# Designing a minibinder against a DUF3223 domain-containing protein

The target is a bacterial DUF3223 domain-containing protein.

Target sequence: MKKQIQIGERIFSSQKEALAYYKMMLNSYEFGQSLNDSDFNDLLALLNYDYQMSFKEELQVESIAGDVVENEEKRESLFVENIKVSKVQFRTKCFEIFLSDKSSYYTSYIMLVNRKGYSPDSIFATACRNCIQSDLVAVKQQYFKDNFVNGSVKCQETGVPSTWEELAVDHRQPNTLSVIIDRFKEVNNINLEAIEYQTTKSNLIIFKDLELMQKFVLYHRGKATLRVVRKERNSARSAMGRVKRNSKDLPIGPSQLSLF

Starting binder sequence: MSFSSELHQSPEAYGLLNPLEKKLFTLYNQLQIALEELDELLEEAKKKNTPEVQKEIKEVEEEIKIVKEQIIEVKKEMEQ

Folding the sequences together gives this model.
Amino acid sequence: MKKQIQIGERIFSSQKEALAYYKMMLNSYEFGQSLNDSDFNDLLALLNYDYQMSFKEELQVESIAGDVVENEEKRESLFVENIKVSKVQFRTKCFEIFLSDKSSYYTSYIMLVNRKGYSPDSIFATACRNCIQSDLVAVKQQYFKDNFVNGSVKCQETGVPSTWEELAVDHRQPNTLSVIIDRFKEVNNINLEAIEYQTTKSNLIIFKDLELMQKFVLYHRGKATLRVVRKERNSARSAMGRVKRNSKDLPIGPSQLSLF
Amino acid sequence: MSFSSELHQSPEAYGLLNPLEKKLFTLYNQLQIALEELDELLEEAKKKNTPEVQKEIKEVEEEIKIVKEQIIEVKKEMEQ
């Protein structure tokens, strides 16, 4: 029996059915046309459906949603304004996502439907990252409160005076966030296939079971050793583990890394 | 930075990239979209191989070649 998938409010009997739906949507528009309201909401739901994030800094959730409470006040300036059907550089038709900062990018509905965000492990890790963001923000706020001198604080790794925007919260080894998540799953005998999720108003995936969410938050508090470091230091560390999956894309070698 | 088909497609992930990383992200997405189109055309050719399908295949293959060259150029810029 094929596994049903739900993208936003739509339920598909299979991945193949979902792909056919978005293919038909794409082909119903001419180049340059904006999606109507219904299709826009469907594509927005599809974008939120893909929560597999891996940044070069190893602390990707902290960079994106590291300031969930405070960052929602800041990050509300970046949202999807419009989605169009566009002609990629030459001829191939695709969806183009337009953001509130006037930037845009092309995306593949096939990648979005087929991404390993369906992997129970990946979605679980994403929910874990999302539910600790308030604590990470609090750590950064306290660090600034305690160490603010003459308009800046020092990076805990380099000592360089830095501003809020130049700094990120980092999980100090050996208890990186991925290690903490893996141990939590093991200790609590988590059945990944049974976990249910929901989406916040900010389109973040979190656990539907709030007791599970609180349990992870408390576990993380007991295991994490956090520090406040310059974002470029996170970037250098992320680069060491950046090739996570081979695919049909171009090979990526060490000379292709911006920081090594 | 390592960029691959595992790059997250969310607006938040894209927004954290610097300008060269955004350019590379866009080129990888273009490459993936072109590869998907090529796969569809090759399947169509198995069912009914017409001169029109063969022309489309050649055009998409040329697009793929050009995008790969552009990726190489951006990666060189990132190494300076």

Every structure here, and every gain or loss in binding, comes from computation and has not been checked by experiment.

## Lys22 to Asn, Gln30 to Met and Glu59 to Tyr

In the binder's second helix, Lys22 grazes target Asp101, and Gln30 rests against target Val88 and Tyr106. In its third helix, Glu59 forms a salt bridge with target Arg91. Do these replacements make a worse binder than the starting design?

Yes, predicted binding is far worse. The candidate cannot be placed reliably on the target, so its contacts are unknown. Losing the salt bridge may contribute, but no single replacement can be blamed.

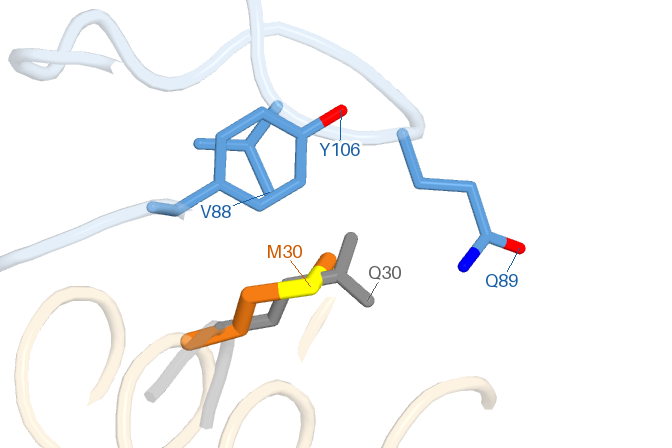
Gln30 to Met, overlaid on the earlier pose beside target Val88, Gln89 and Tyr106, with the old side chain gray, the new one orange and the target's residues blue. The close-ups each come from a single predicted structure, whose polar contacts are dashed; the discussion ignores those that don't recur across predictions.

## Ser10 to Met

Binder Ser10, in the opening loop, only brushes target Met53 and Tyr105. Does methionine here at least equal the best design so far?

Yes, it is predicted to roughly match it, and the starting design stays. The binder shifts, Met10 lies against target Tyr118 and Ile205, and binder Gln9 also reaches Tyr118. New nonpolar contact evidently need not bring a net gain.

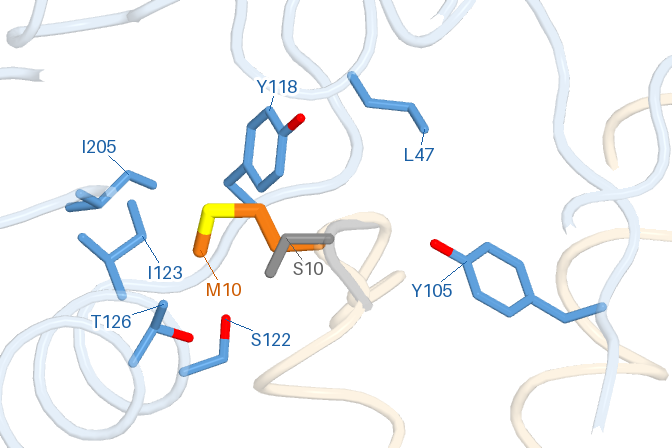
Ser10 to Met, with nearby target residues including Tyr105, Tyr118 and Ile205.

## Glu12 to Pro, Glu21 to Asp and Glu59 to Arg

Binder Glu12 in the first helix and Glu21 in the second have no lasting contact with the target, while Glu59 pairs with target Arg91. Is this combination good or bad for binding?

Bad, by the prediction, and it is dropped. The binder takes a different pose, with Pro12 against target Leu99, and Asp21 making a hydrogen bond to target Thr126 and a salt bridge to Arg129. Binder Arg59 now puts a positive charge close to target Arg91. Trading attraction for repulsion is a plausible cause, though it is not tested alone.

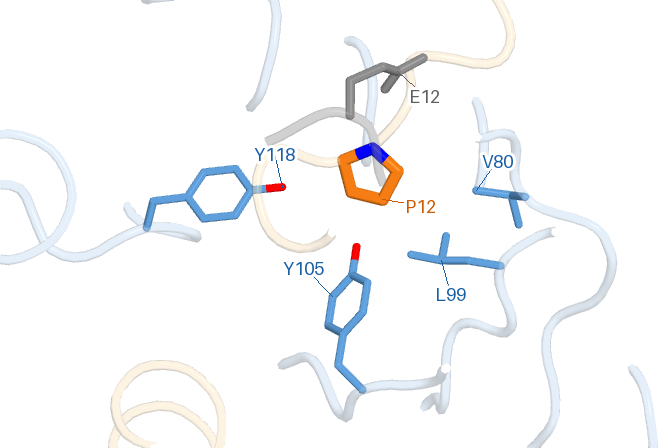
Glu12 to Pro, with target Val80, Leu99, Tyr105 and Tyr118.

## Phe25 to Leu

Binder Phe25, in the second helix, lies against Tyr105 on a target strand. Is leucine likely to make the binder stickier?

No, it is predicted to be far less sticky, and no dependable placement emerges. Leucine is hydrophobic too, but it is smaller and has no flat ring. That suggests the site needs the size or aromatic shape of phenylalanine, which stays.

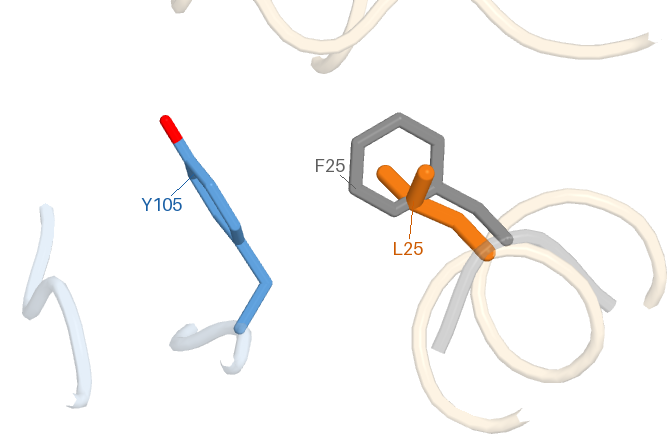
Phe25 to Leu, overlaid on the earlier pose beside target Tyr105.

## Leu7 to Pro

The backbone of binder Leu7, in the opening loop, hydrogen-bonds to target Arg115. Would proline tighten or loosen the grip?

Neither, the prediction says, so leucine stays. As the binder resettles, Pro7 only skims target Gly117. Binder His8 gains a hydrogen bond to target Tyr118, while binder Glu63 loses its bond to target Thr92. The Arg115 bond seems dispensable, or its loss is offset.

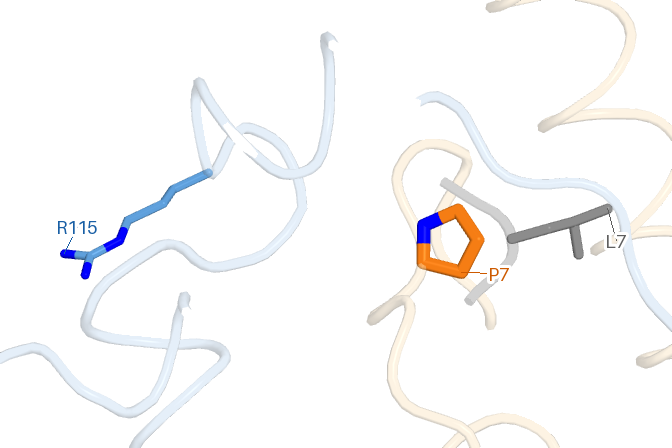
Leu7 to Pro, with target Arg115.

## Phe25 to Gln

This candidate puts a polar side chain where binder Phe25 meets target Tyr105. Is binding lost?

Yes, predicted binding falls steeply, again without a trustworthy pose. Neither a flexible amide nor a branched hydrocarbon substitutes for the ring. The likely common thread is the loss of a broad aromatic surface, which may both cover Tyr105 and support the binder's own fold.

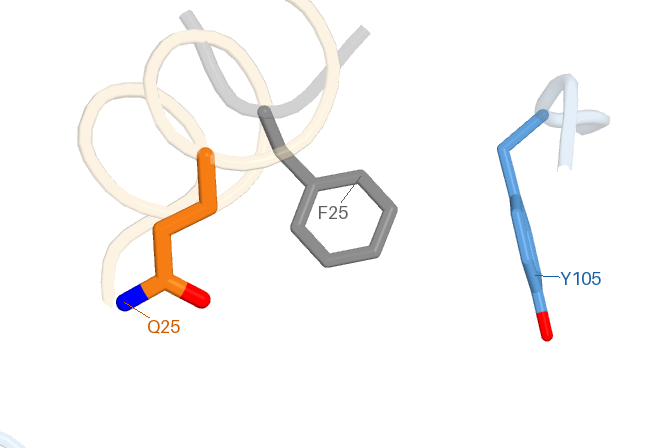
Phe25 to Gln, overlaid on the earlier pose beside target Tyr105.

## His8 to Ser

Binder His8, in the opening loop, touches target Gln52 and Met53 and hydrogen-bonds to the backbone of Gln52. Is the binder worse with serine here?

No, it is expected to bind about the same, and the replacement is not kept. In a shifted pose, Ser8 sits against target Tyr51. The loop can apparently exchange one partner for another at little cost.

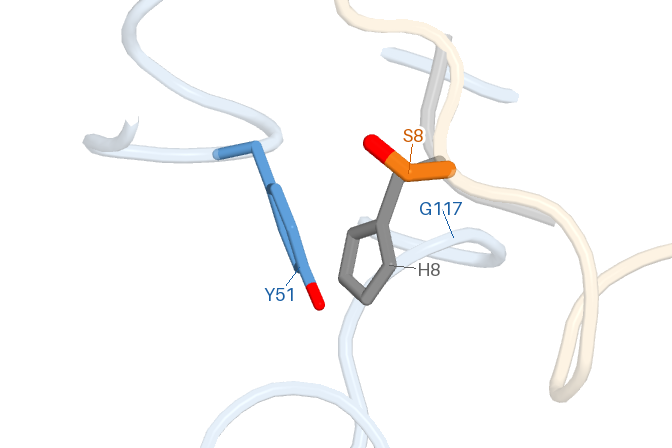
His8 to Ser, with target Tyr51 and Gly117.

## Ser4 to Ile

Binder Ser4, near the start of the chain, makes no persistent target contact. Does isoleucine clear the bar set by the best design so far?

It draws level in the prediction, so serine stays. Ile4 finds no partner either, which probably explains the tie. The binder moves and its Gln9 loses a hydrogen bond to target Thr107, with no evident penalty.

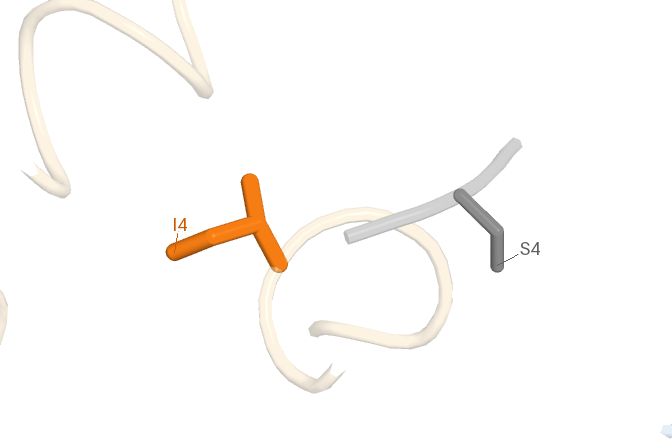
Ser4 to Ile, with no target residue near enough to be drawn.

## Glu6 to Ala, Glu37 to Arg and Glu40 to Ala

Binder Glu6, in the loop, grazes target Arg115. In the second helix, Glu37 rests on target Thr92, and Glu40 forms a salt bridge with target Lys23. Is replacing these acids good or bad for binding?

Neither, as computed, and none of the replacements is kept. The binder adjusts its position, Arg37 still leans on Thr92, and neither alanine holds on to the target. The Lys23 salt bridge may be worth little, although opposing effects could be cancelling.

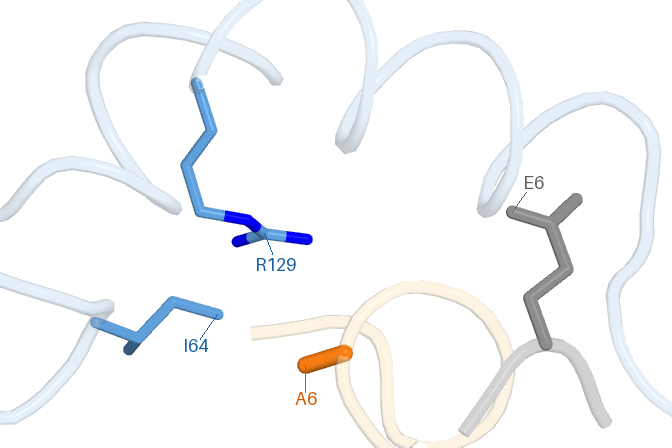
Glu6 to Ala, with target Ile64 and Arg129.

## Glu37 to Leu

Here the only change is at binder Glu37, beside Thr92 in a target loop. Is leucine likely to make the binder stickier?

No, predicted binding is about unchanged, and glutamate stays. Leu37 keeps the contact with Thr92, while the binder shifts and its Glu59 loses the salt bridge to target Arg91. Acidic, basic and hydrophobic side chains have all touched Thr92, so this contact seems undemanding.

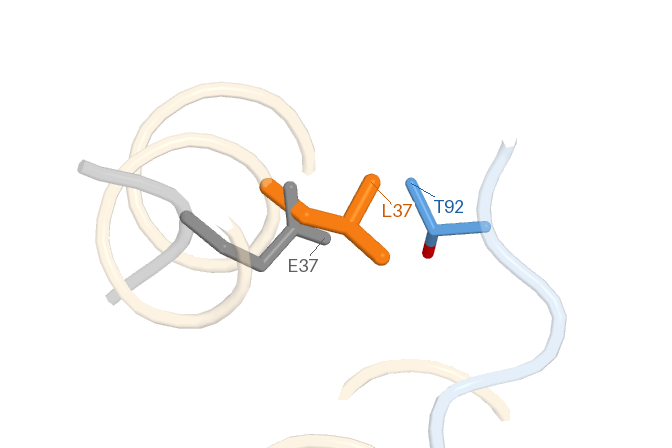
Glu37 to Leu, with target Thr92.

## Glu12 to Gln, Ala13 to Gly and Gln70 to Lys

In the binder's first helix, Glu12 has no regular partner and Ala13 just reaches target Met53. In the third helix, Gln70 hydrogen-bonds to target Gln89. Would these replacements tighten or loosen the grip?

Likely neither, according to the prediction, and the starting design remains. With the binder repositioned, Gln12 meets target Phe55 and hydrogen-bonds to the backbone of Leu78. Gly13 has no steady partner, Lys70 hardly reaches Gln89, and binder Gln9 loses its bond to target Thr107. Gains and losses may simply balance.

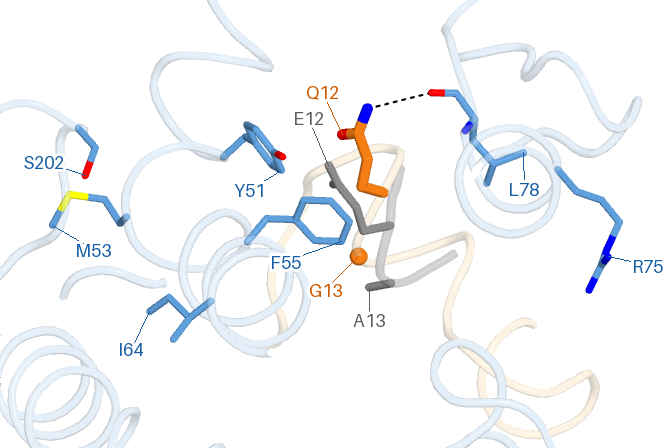
Glu12 to Gln and Ala13 to Gly, with target residues including Met53, Phe55, Arg75 and Leu78.

## Thr26 to Asn

Binder Thr26, next to Phe25 in the second helix, lies against target Tyr106. Is binding lost with asparagine?

No, it is predicted to improve, and this candidate becomes the best design so far. Asn26 touches both target Tyr105 and Tyr106 and hydrogen-bonds to the backbone of Tyr106. The binder also shifts, bringing its Tyr14 against target Ser104 and its Val60 against target Arg91. Asparagine's amide reaches farther than threonine's hydroxyl and can both donate and accept hydrogen bonds, which probably suits the exposed backbone of this strand.

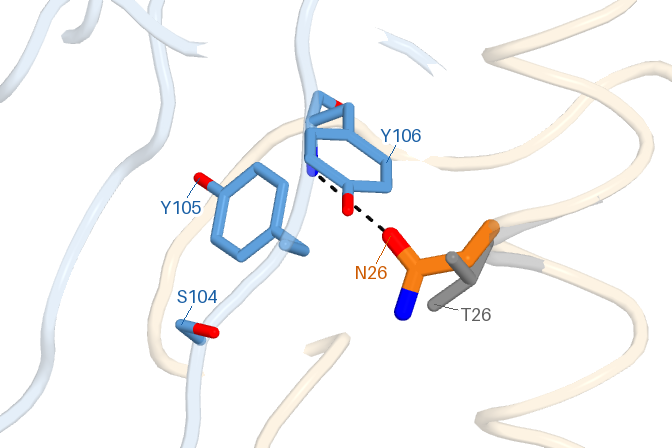
Thr26 to Asn, with target Ser104, Tyr105 and Tyr106.

## Glu6 to Tyr, His8 to Asn and Glu37 to Asp

In the design carrying Asn26, the backbone of binder Glu6 hydrogen-bonds to target Ser122, and binder His8 touches and hydrogen-bonds to target Tyr51. Binder Glu37 rests on target Thr92 and forms a salt bridge with Arg91. Do these replacements make a worse binder?

No, it is predicted to bind better, and all three are carried forward with Asn26. Tyr6 and Asn8 make no lasting target contact. Asp37 keeps the salt bridge and the Thr92 contact and adds a hydrogen bond to Thr92.

As the binder resettles, its Glu62 meets target Phe90, and its Glu63 touches target Val88 and bonds to the backbone of Gln89, though binder Ile33 leaves Thr92. The shorter acid may seat the helices better against this target loop, but its share of the gain cannot be separated from that of Tyr6 and Asn8.

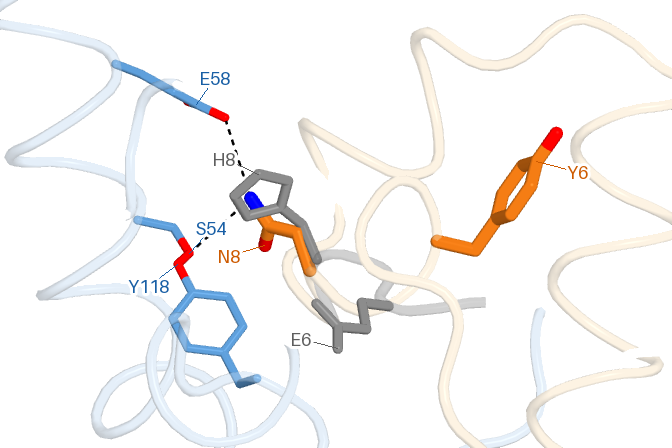
His8 to Asn and Glu6 to Tyr, with target Ser54, Glu58 and Tyr118.

## Glu56 to Arg, Ile66 to Phe and Val67 to Ser

These positions lie on the binder's third helix. Glu56 touches target Arg91 and forms a salt bridge with it, Ile66 lies against target Gln89 and Phe90, and Val67 against Gln89. Does this candidate measure up to the best design so far?

No, its predicted binding falls short, and it is set aside. Phe66 keeps the same partners and Ser67 hydrogen-bonds to Gln89, but Arg56 brings a like charge up against Arg91. The binder moves, its Asp37 loses the salt bridge to Arg91, and its Asn29 and Glu63 lose their bonds to the target backbone at Tyr106 and Gln89, respectively. Repulsion is a reasonable suspect, as with Arg59, though the other replacements may contribute.

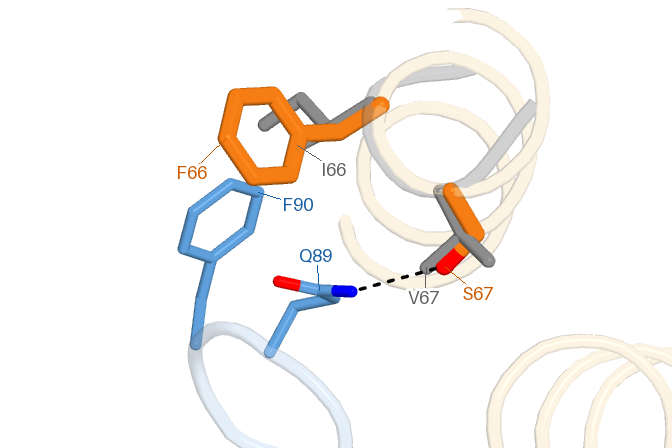
Ile66 to Phe and Val67 to Ser, with target Gln89 and Phe90.

## Glu40 to Lys

Binder Glu40, in the second helix, forms a salt bridge with target Lys23. Is reversing its charge good or bad for binding?

Neither, in the prediction, so glutamate stays. Lys40 hydrogen-bonds to target Tyr109 instead, and in the adjusted pose binder Asp37 loses its hydrogen bond to target Thr92. Together with the earlier alanine candidate, this suggests that pairing with Lys23 is optional.

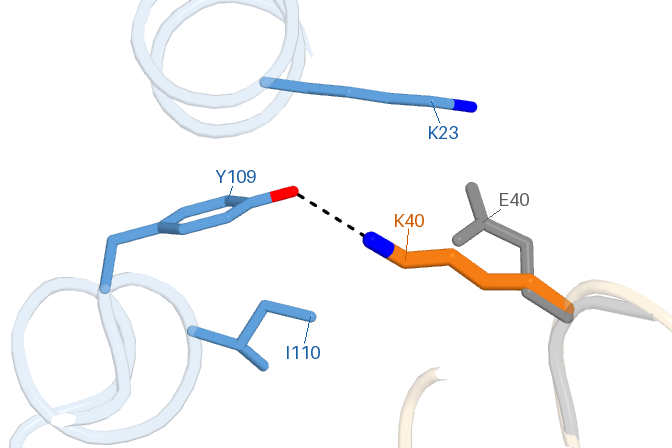
Glu40 to Lys, with target Lys23, Tyr109 and Ile110.

## Tyr14 to Thr

Binder Tyr14, in the first helix, nestles against target Leu99, Ser104 and Tyr105 and hydrogen-bonds to the backbone of Ser104. Is threonine likely to make the binder stickier?

No, it is predicted to be far less sticky, and tyrosine stays. Thr14 has no stable hold on the target. The binder slips, its Gln9 parts from target Thr107 and Leu112, and its Pro11 leaves Leu99. Threonine keeps a hydroxyl but lacks the ring and the reach, so Tyr14 probably anchors this whole stretch.

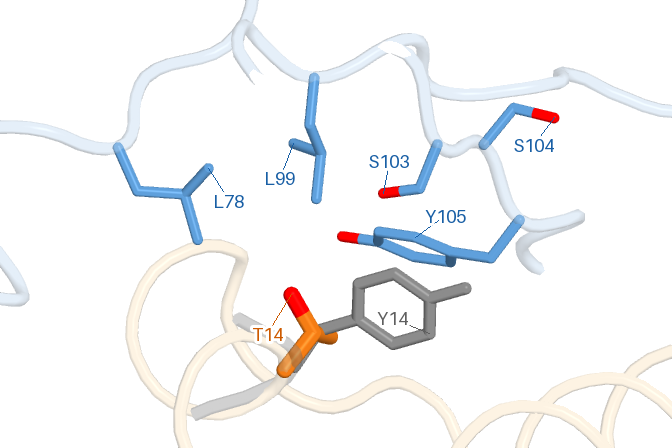
Tyr14 to Thr, with target Leu78, Leu99, Ser103, Ser104 and Tyr105.

## What does this target want from a binder?

The best design overall carries Glu6 to Tyr, His8 to Asn, Thr26 to Asn and Glu37 to Asp. It is predicted to bind far better than the starting design, and its modelled interface is confident.

Final binder sequence: MSFSSYLNQSPEAYGLLNPLEKKLFNLYNQLQIALEDLDELLEEAKKKNTPEVQKEIKEVEEEIKIVKEQIIEVKKEMEQ

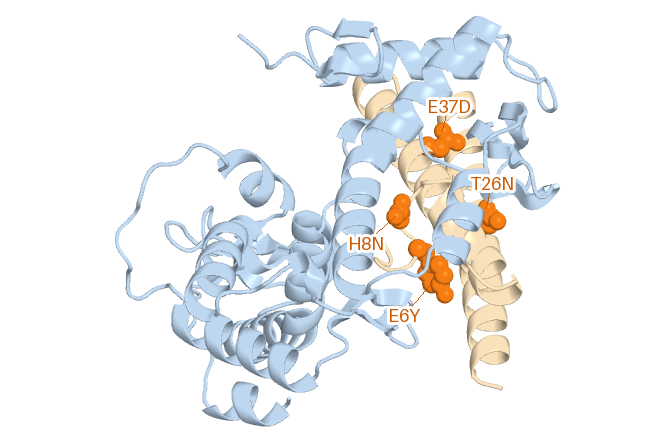
The final complex, with the target pale blue, the binder pale orange and the side chains that differ from the start as orange spheres.

The predictions favor aromatic rings at binder positions 14 and 25, against target Tyr105, and short amides that bond to the backbone of the same strand. Asn26 is the one replacement shown to help by itself, and in the final model it bonds to target Ser104 and Tyr106, while binder Asn29 also bonds to Tyr106. Nearby, binder Pro11 covers target Val80 and Leu99, and binder Ile33 covers target Val88 and Cys94, although neither was varied.

At the target's loop from Val88 to Thr92, the predictions favor acids. Binder Asp37, Glu56 and Glu59 pair with Arg91, Glu63 bonds along the loop's backbone, and Ile66 gives Phe90 a hydrophobic partner. Position 37 also tolerates other side chains, and positions 4, 6, 7, 8, 10 and 40 appear forgiving.

The predictions argue most strongly against giving up the rings of Tyr14 and Phe25. Less firmly, since the evidence comes from combined replacements, they also argue against a positive charge at binder position 56 or 59, facing target Arg91.